# Reading a Helical Binder on the Endoribonuclease YbeY

The target is the endoribonuclease YbeY from Candidatus Harrisonbacteria.

Target sequence: MNKVVVRATGGQWSPLIKEIETITHFFLTYFKKENVSIDVILVSTKIMSSINKKTRNIEGPTDVLTFRVEDIDSSLRTYFNLSENKEEKDSYTALGEIYLAPQYIRKNKGEVRYLLIHGLLHILGYDHVEKDDRMRMEYEEKILCDVLHITRAF

Starting binder sequence: MLSPEQRRIVEEMARENDRLREQVRRRRAAGEVKSSEDLTEDEQLALLSPPLFEAMVRNAIRQHQ

The predicted pose of the binder on its target:
Amino acid sequence: MNKVVVRATGGQWSPLIKEIETITHFFLTYFKKENVSIDVILVSTKIMSSINKKTRNIEGPTDVLTFRVEDIDSSLRTYFNLSENKEEKDSYTALGEIYLAPQYIRKNKGEVRYLLIHGLLHILGYDHVEKDDRMRMEYEEKILCDVLHITRAF
Amino acid sequence: MLSPEQRRIVEEMARENDRLREQVRRRRAAGEVKSSEDLTEDEQLALLSPPLFEAMVRNAIRQHQ
């Protein structure tokens, strides 16, 4: 049993929430995950620009950002507990968070559901820096998009 | 291990994050916030999550090296 929390910082994206929950639950089951949690947050283009600047020092928005719990520096852990929801810690292993900017994605002719799959693979530790890693990630993306009937732009 | 300067930066950012969260609570109680659009950008970011906050702290530490 897994926990998926999907939030939107603007009401116009509420119709995507249920679909994203369904896709994310399917994804976790596909990779045989149990007792884990993932947060997916839909943000405005403006808020995504702020996140991109404050976390990577890059100007402007992007389509998706992922933050893995596994990547949290142990020397910083004591400072995080002040903001953490302690009630959820005992029931689920948190994997991380995915921030999506749906307006920016659609403006650039992208597909939000594909970028969700892309972000979820990053949460599990897939990357596309080396050729072999890229091939493995693209293989999983193709299978998942085929099964979920997600058409990506070429 | 955090250096003394890095620890100061982290502590300052944590205190500011807590201040912003409390400010939002007070503004909501006073009826000043009807939607997220009534919040400043910094207020909206402060309501987000620990993994995001850690990434912001890590970036700030890098900028001071």

Every structure and every binding effect described here is computed; none has been measured.

## The start of helix 3

P51R changes a binder residue near the start of helix 3. In the starting design, P51 packs against the target's I72 and E97. State whether P51R is favourable or unfavourable for binding.

Prediction: Favourable; modelled binding plainly improves, and R51 joins the working design. R51 packs on the target's V69 and E97 and forms a salt bridge with E97. Elsewhere, the backbone of the binder's L48 gains a hydrogen bond to the target's own R7, while the binder's E54 loses its packing on L76. The likely reason is charge: arginine is positive and E97 is negative, whereas proline has no charge to offer.

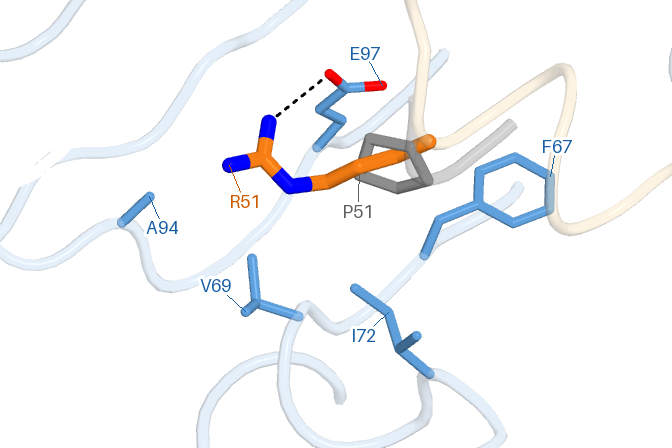
Close-up of P51R with the target's F67, V69, I72, A94 and E97; the old side chain is gray, the new one orange and the target's residues blue. These views use one predicted model apiece and draw its polar contacts as dashes; the text counts only contacts that most of the models share.

## Helix 2 and the far end of helix 3

The next variant combines E41D, on helix 2, with H64A, near the end of helix 3. The binder's E41 packs on the target's K46 and I47, forms a salt bridge with K46 and hydrogen-bonds to S50. H64 has no steady contact with the target. Would you keep the E41D and H64A variant or drop it?

Prediction: Either way; modelled binding doesn't shift, so the working design stays as it is. D41 keeps the packing and the salt bridge but loses the hydrogen bond to S50, and A64 still makes no steady contact. Aspartate carries the same charge as glutamate on a shorter side chain, which may be why so little changes.

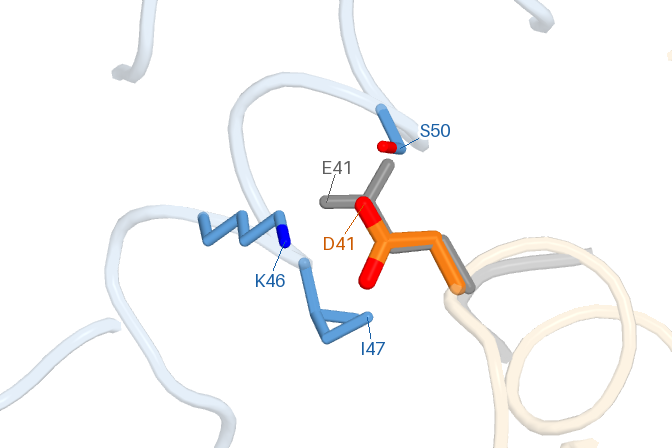
Close-up of E41D with the target's K46, I47 and S50.

I61A trims a side chain in the later part of helix 3, where the binder's I61 packs on the target's L76. Will I61A let the binder engage the target more strongly?

Prediction: No, less strongly; the drop is plain, and I61 stays. A61 has no steady contact with the target, although R51 picks up packing on I72. Alanine is probably too small to replace the nonpolar contact with L76.

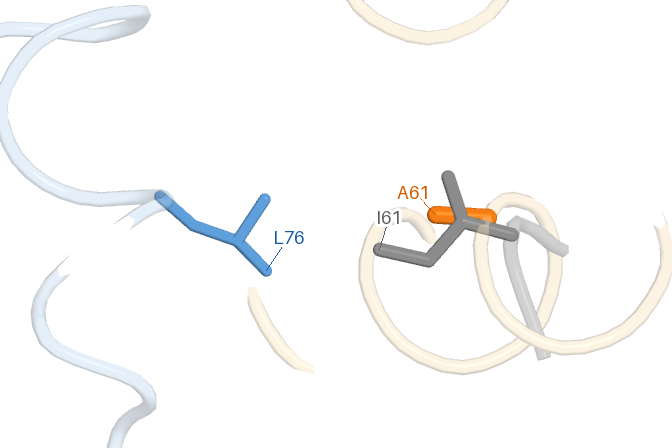
Close-up of I61A with the target's L76.

L45Y sits on helix 2, where the binder's L45 packs on the target's S50, I51 and K54. State whether L45Y is favourable or unfavourable for binding.

Prediction: Unfavourable, by a large margin; the working design keeps L45. The model cannot settle on a reliable placement for Y45, so its contacts cannot be read. Tyrosine is bulkier than leucine and carries a polar hydroxyl, and either property may suit this spot poorly.

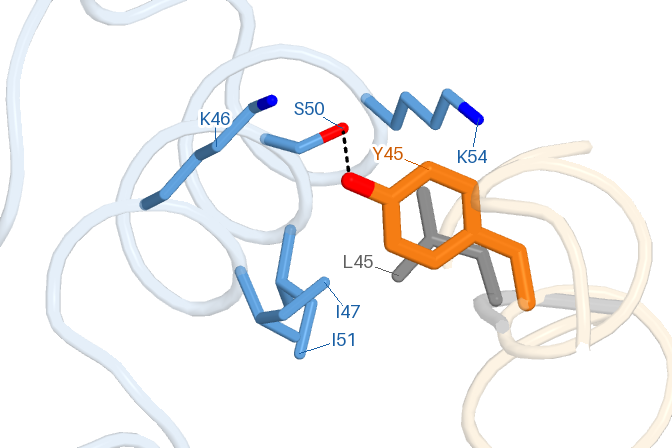
Close-up of L45Y with the target's K46, I47, S50, I51 and K54.

## The middle of helix 3, and helix 2 again

Two mutations on helix 3 come together here: F53E and A55G. The binder's F53 packs on the target's F80, and its A55 packs on T55 and F67. Would you keep the F53E and A55G variant or drop it?

Prediction: Drop it; modelled binding suffers badly. E53 still packs on F80, but G55 only grazes the target's K54 and T55. The binder's L2 gains packing on S75 and its E54 on L76, while I61 loses L76. Putting a charge beside aromatic F80 may hurt, but the pair cannot show which mutation does the damage.

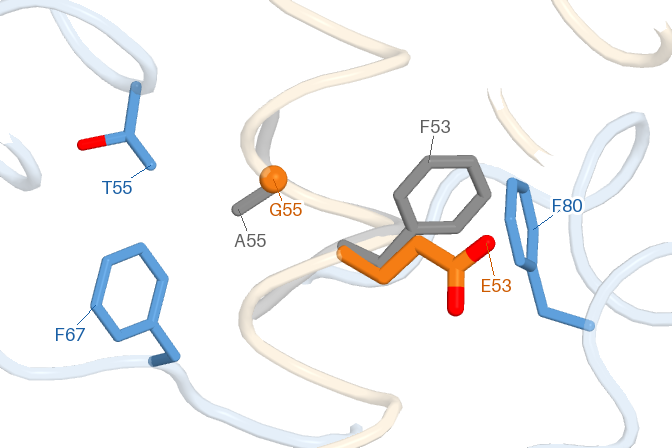
Close-up of A55G and F53E with the target's T55, F67 and F80.

Now E41D stands alone. The binder's E41 has the same contacts as before: packing on the target's K46 and I47, a salt bridge with K46 and a hydrogen bond to S50. Will E41D let the binder engage the target more strongly?

Prediction: No, about as strongly; E41 remains in the working design. D41 again keeps everything except the hydrogen bond to S50. That bond therefore seems to add little, perhaps because the negative charge facing K46 is preserved.

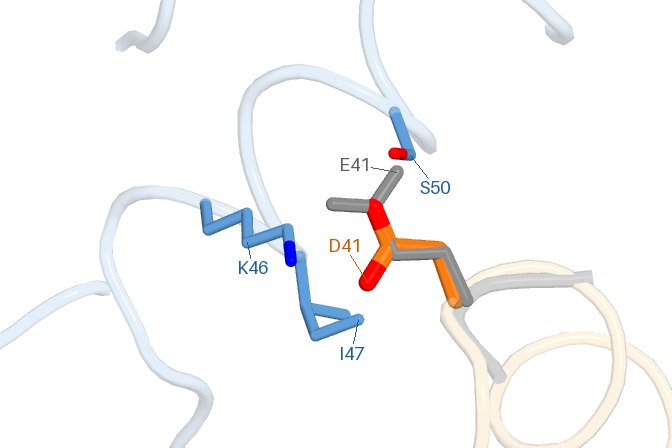
Close-up of E41D, tested alone, with the target's K46, I47 and S50.

L45H on helix 2 is paired with E54R on helix 3. The binder's L45 packs on the target's S50, I51 and K54, and its E54 packs on F80. State whether L45H with E54R is favourable or unfavourable for binding.

Prediction: Unfavourable, and again the loss is large; neither mutation is carried forward. H45 keeps its predecessor's packing and adds a hydrogen bond to S50, R54 packs on I72 and F80, and the binder's E41 loses its hydrogen bond to S50. These contacts don't account for so large a fall. Histidine's polar ring may be a poor substitute for leucine, but E54R could also be responsible.

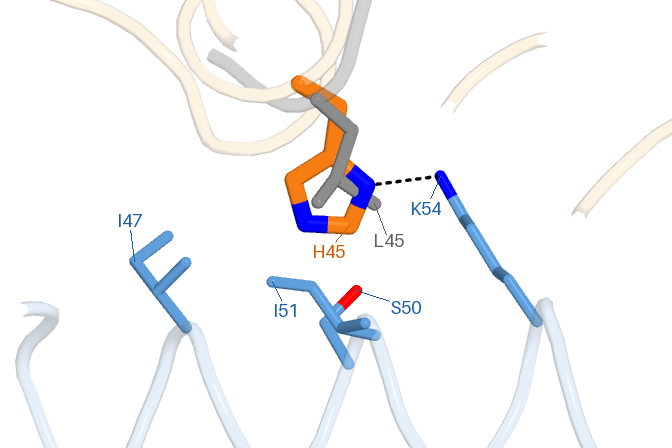
Close-up of L45H with the target's I47, S50, I51 and K54.

## Helix 1, with a return to position 51

A14Q on helix 1 is combined with R51H on helix 3. The binder's A14 has no steady contact, while R51 packs on the target's V69 and E97 and forms a salt bridge with E97. Would you keep the A14Q and R51H variant or drop it?

Prediction: Either way; modelled binding doesn't shift, and the working design retains A14 and R51. H51 packs on the same two residues and hydrogen-bonds to E97. Q14 makes only slight contact with Y79, F80 and S83, and the binder's R58 gains packing on D73. Histidine still offers E97 a polar partner, which may explain the steady result.

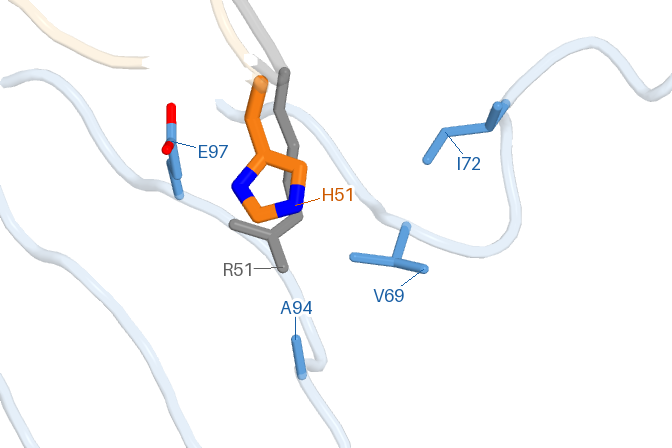
Close-up of R51H with the target's V69, I72, A94 and E97.

R7S shortens a side chain on helix 1. The binder's R7 packs on the target's Y79 and hydrogen-bonds to it. Will R7S let the binder engage the target more strongly?

Prediction: No, about as strongly; R7 stays. S7 loses the hydrogen bond and nearly all the packing, leaving a faint touch on Y79. Serine is much smaller than arginine, and the flat result suggests that the arginine's contacts contribute little here.

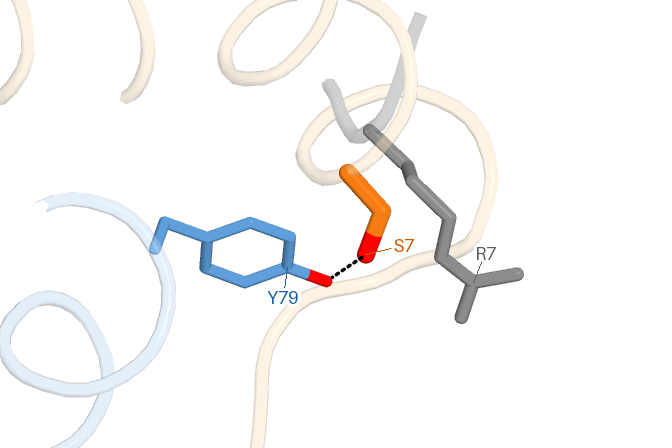
Close-up of R7S with the target's Y79.

## Helix 2 facing K46 and I47

E41W is paired with Q63H, near the end of helix 3. The binder's E41 packs on the target's K46 and I47, with a salt bridge to K46 and a hydrogen bond to S50; Q63 hydrogen-bonds to N57. State whether E41W with Q63H is favourable or unfavourable for binding.

Prediction: Unfavourable, strongly so; both original residues stay. W41 still packs on K46 and I47 but loses both polar contacts, while H63 keeps the hydrogen bond to N57. Tryptophan's bulk may be awkward at position 41, though Q63H cannot be ruled out as a cause.

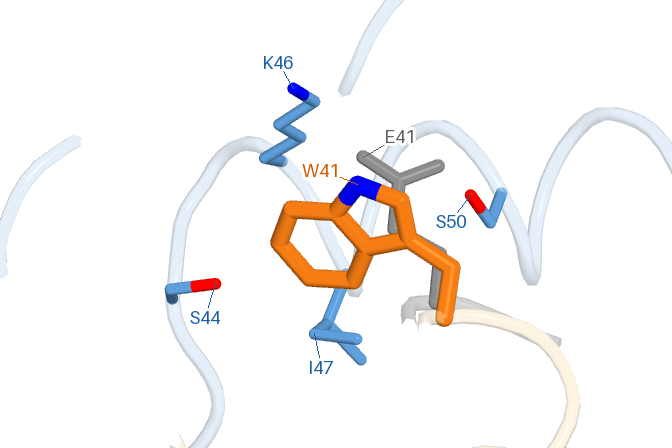
Close-up of E41W with the target's S44, K46, I47 and S50.

E41V now comes with A55Q on helix 3. The binder's E41 has the contacts just described, and A55 packs on the target's T55 and F67. Would you keep the E41V and A55Q variant or drop it?

Prediction: Keep it; modelled binding plainly improves, and V41 and Q55 join R51 in the working design. V41 packs on K46 and I47 without the salt bridge or hydrogen bond, and Q55 packs on F67 alone. Elsewhere the binder's S49 loses its hydrogen bond to Y99, R51 its salt bridge with E97, and L52 its packing on F67. The contacts list more losses than gains, so they don't explain the improvement, and the pair cannot be credited to either mutation.

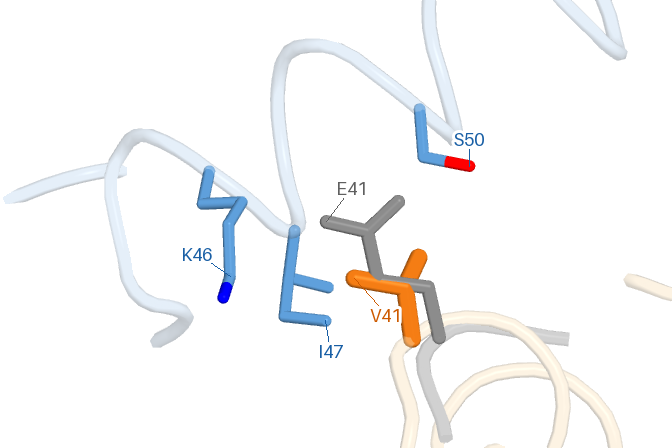
Close-up of E41V with the target's K46, I47 and S50.

## Along helix 3

N59L replaces a polar residue on helix 3. The binder's N59 hydrogen-bonds to the backbone of the target's K54 and to N57, and packs on T55. Will N59L let the binder engage the target more strongly?

Prediction: No, less strongly; the loss is plain, and N59 stays. L59 packs on K54, T55, R56 and N57 but makes no hydrogen bond. The binder's R7 regains its hydrogen bond to Y79, R51 its salt bridge with E97, and L52 its packing on F67. Even so, the variant falls behind, probably because leucine's nonpolar side chain cannot hydrogen-bond.

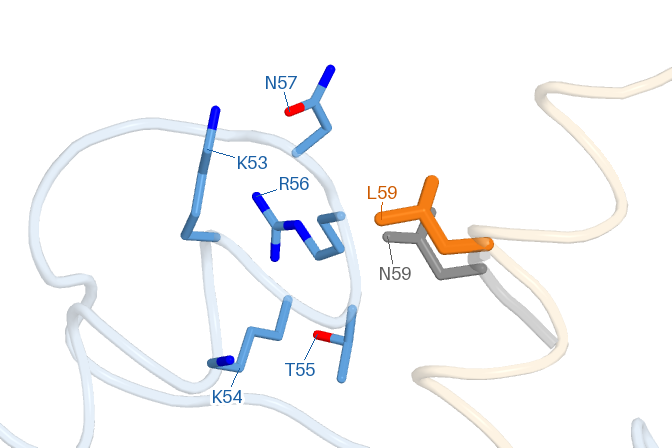
Close-up of N59L with the target's K53, K54, T55, R56 and N57.

M1I, at the binder's first residue, is joined by E54K on helix 3. M1 lightly touches the target's S75, and the binder's E54 has only a marginal contact with I72. State whether M1I with E54K is favourable or unfavourable for binding.

Prediction: Neither; it looks neutral, and the working design is unchanged. I1 touches S75 as lightly as before. The binder's new K54 packs on F80 and forms a salt bridge with E84, and R51 regains its salt bridge with E97. Opposite charges explain the new bridges, but not why they bring no predicted gain.

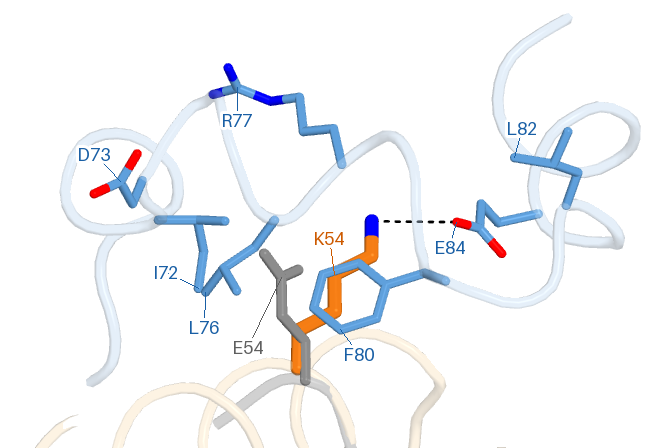
Close-up of E54K with the target's I72, D73, L76, R77, F80, L82 and E84.

L52M and V57P both fall on helix 3. The binder's L52 packs on the target's I51 and Y99, and its V57 packs on F80. Would you keep the L52M and V57P variant or drop it?

Prediction: Drop it; modelled binding suffers greatly. The binder settles in a different pose. M52 now packs on F67, R68, V69, F80, G96 and E97, with a backbone hydrogen bond to E97, while P57 scarcely meets D71. Proline tends to disrupt helices, which may contribute, but the mutations are not separated.

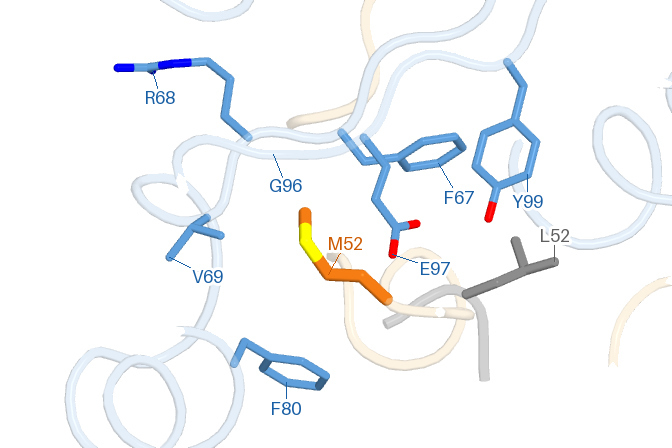
Close-up of L52M with the target's F67, R68, V69, F80, G96, E97 and Y99.

E54I and R58A also share helix 3. The binder's E54 only brushes the target's I72, while R58 packs on L76. Will E54I with R58A let the binder engage the target more strongly?

Prediction: Yes, more strongly; the gain is plain, and both mutations enter the working design. I54 packs on I72 and F80, while A58 just touches L76. The backbone of M1 gains a hydrogen bond to S75, L2 packs on S75, and R62 hydrogen-bonds to the backbone of the target's T55; R51 loses its packing on E97. Nonpolar isoleucine plausibly suits I72 and F80, though R58A may share the credit.

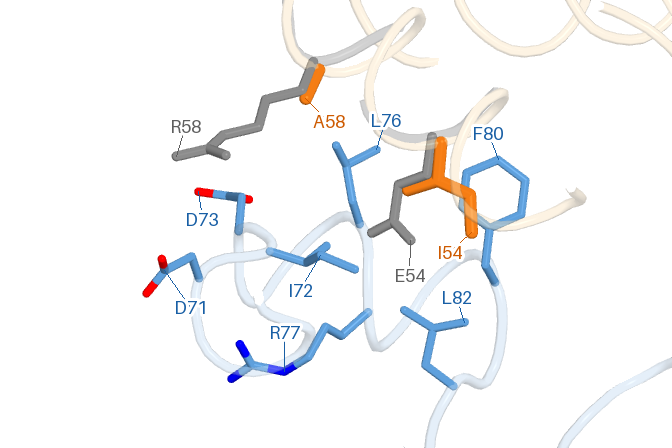
Close-up of E54I and R58A with the target's D71, I72, D73, L76, R77, F80 and L82.

## The loop before helix 2, and the start of helix 3

S36T lies in the loop before helix 2, and P50E at the start of helix 3. The binder's S36 hydrogen-bonds to the backbone of the target's T9; P50 has no steady contact. State whether S36T with P50E is favourable or unfavourable for binding.

Prediction: Neither; it looks neutral, and S36 and P50 stay. T36 keeps only a slight touch on T9, and E50 lies near the target's E84, where like charges should repel. Neither change appears costly, though the pair could hide opposing effects.

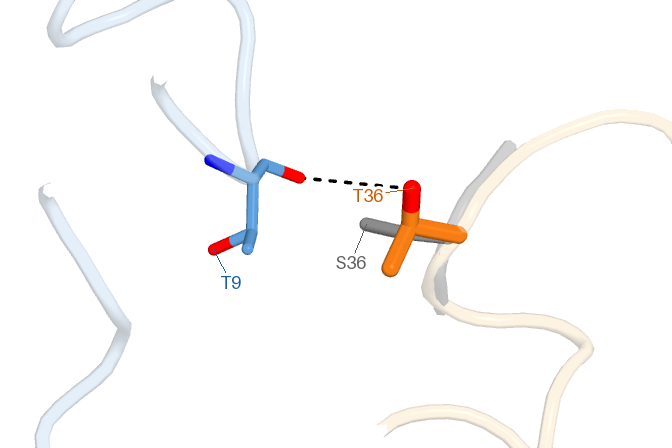
Close-up of S36T with the target's T9.

## The best design and what this target wants

The best design is the working design with P51R, E41V, A55Q, E54I and R58A. Its modelled binding is far better than the starting design's.

Final binder sequence: MLSPEQRRIVEEMARENDRLREQVRRRRAAGEVKSSEDLTVDEQLALLSPRLFIQMVANAIRQHQ

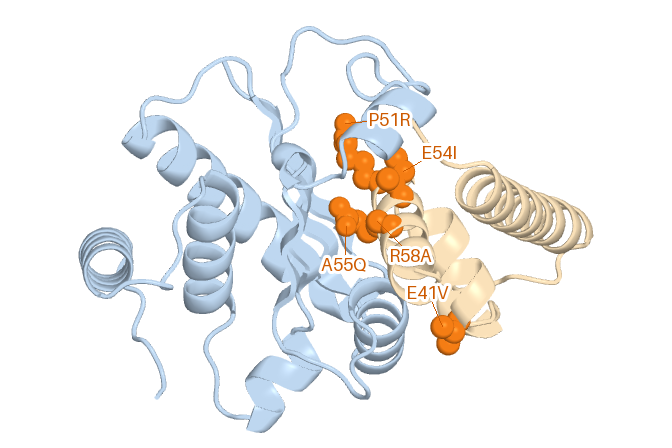
The whole final complex, with the target pale blue, the binder pale orange and the side chains that differ from the start shown as orange spheres.

The predictions favor a nonpolar core with a few well-placed polar contacts. On helix 2, position 45 wants leucine against the target's I51 and K54: tyrosine alone is far worse, and histidine fails in a pair. Position 41, facing K46 and I47, tolerates glutamate or aspartate and accepts valine in a winning pair; tryptophan is best avoided, with the doubt that it was tried only alongside Q63H.

On helix 3, I61 should stay large enough to reach L76. Position 54 appears to favor isoleucine beside I72 and F80, while lysine brings no gain in its pair and arginine belongs to a failed one. N59 should keep its hydrogen bonds to N57 and the backbone of K54. At position 51, near E97, arginine improves on proline, and histidine seems tolerated. The salt bridge is not essential in every context, since one improvement arrives without it.

F53 and L52 pack on F80 and on I51 and Y99 in the final model; keeping them is prudent, although their replacements were tested only in pairs. Proline within helix 3 is a risk for the same reason. The contacts of the binder's R7 with Y79 look dispensable, and so, less certainly, does the hydrogen bond from S36 to T9. A new contact is not in itself a predicted gain: what matters is whether the side chain's size, charge and polarity suit its neighbors.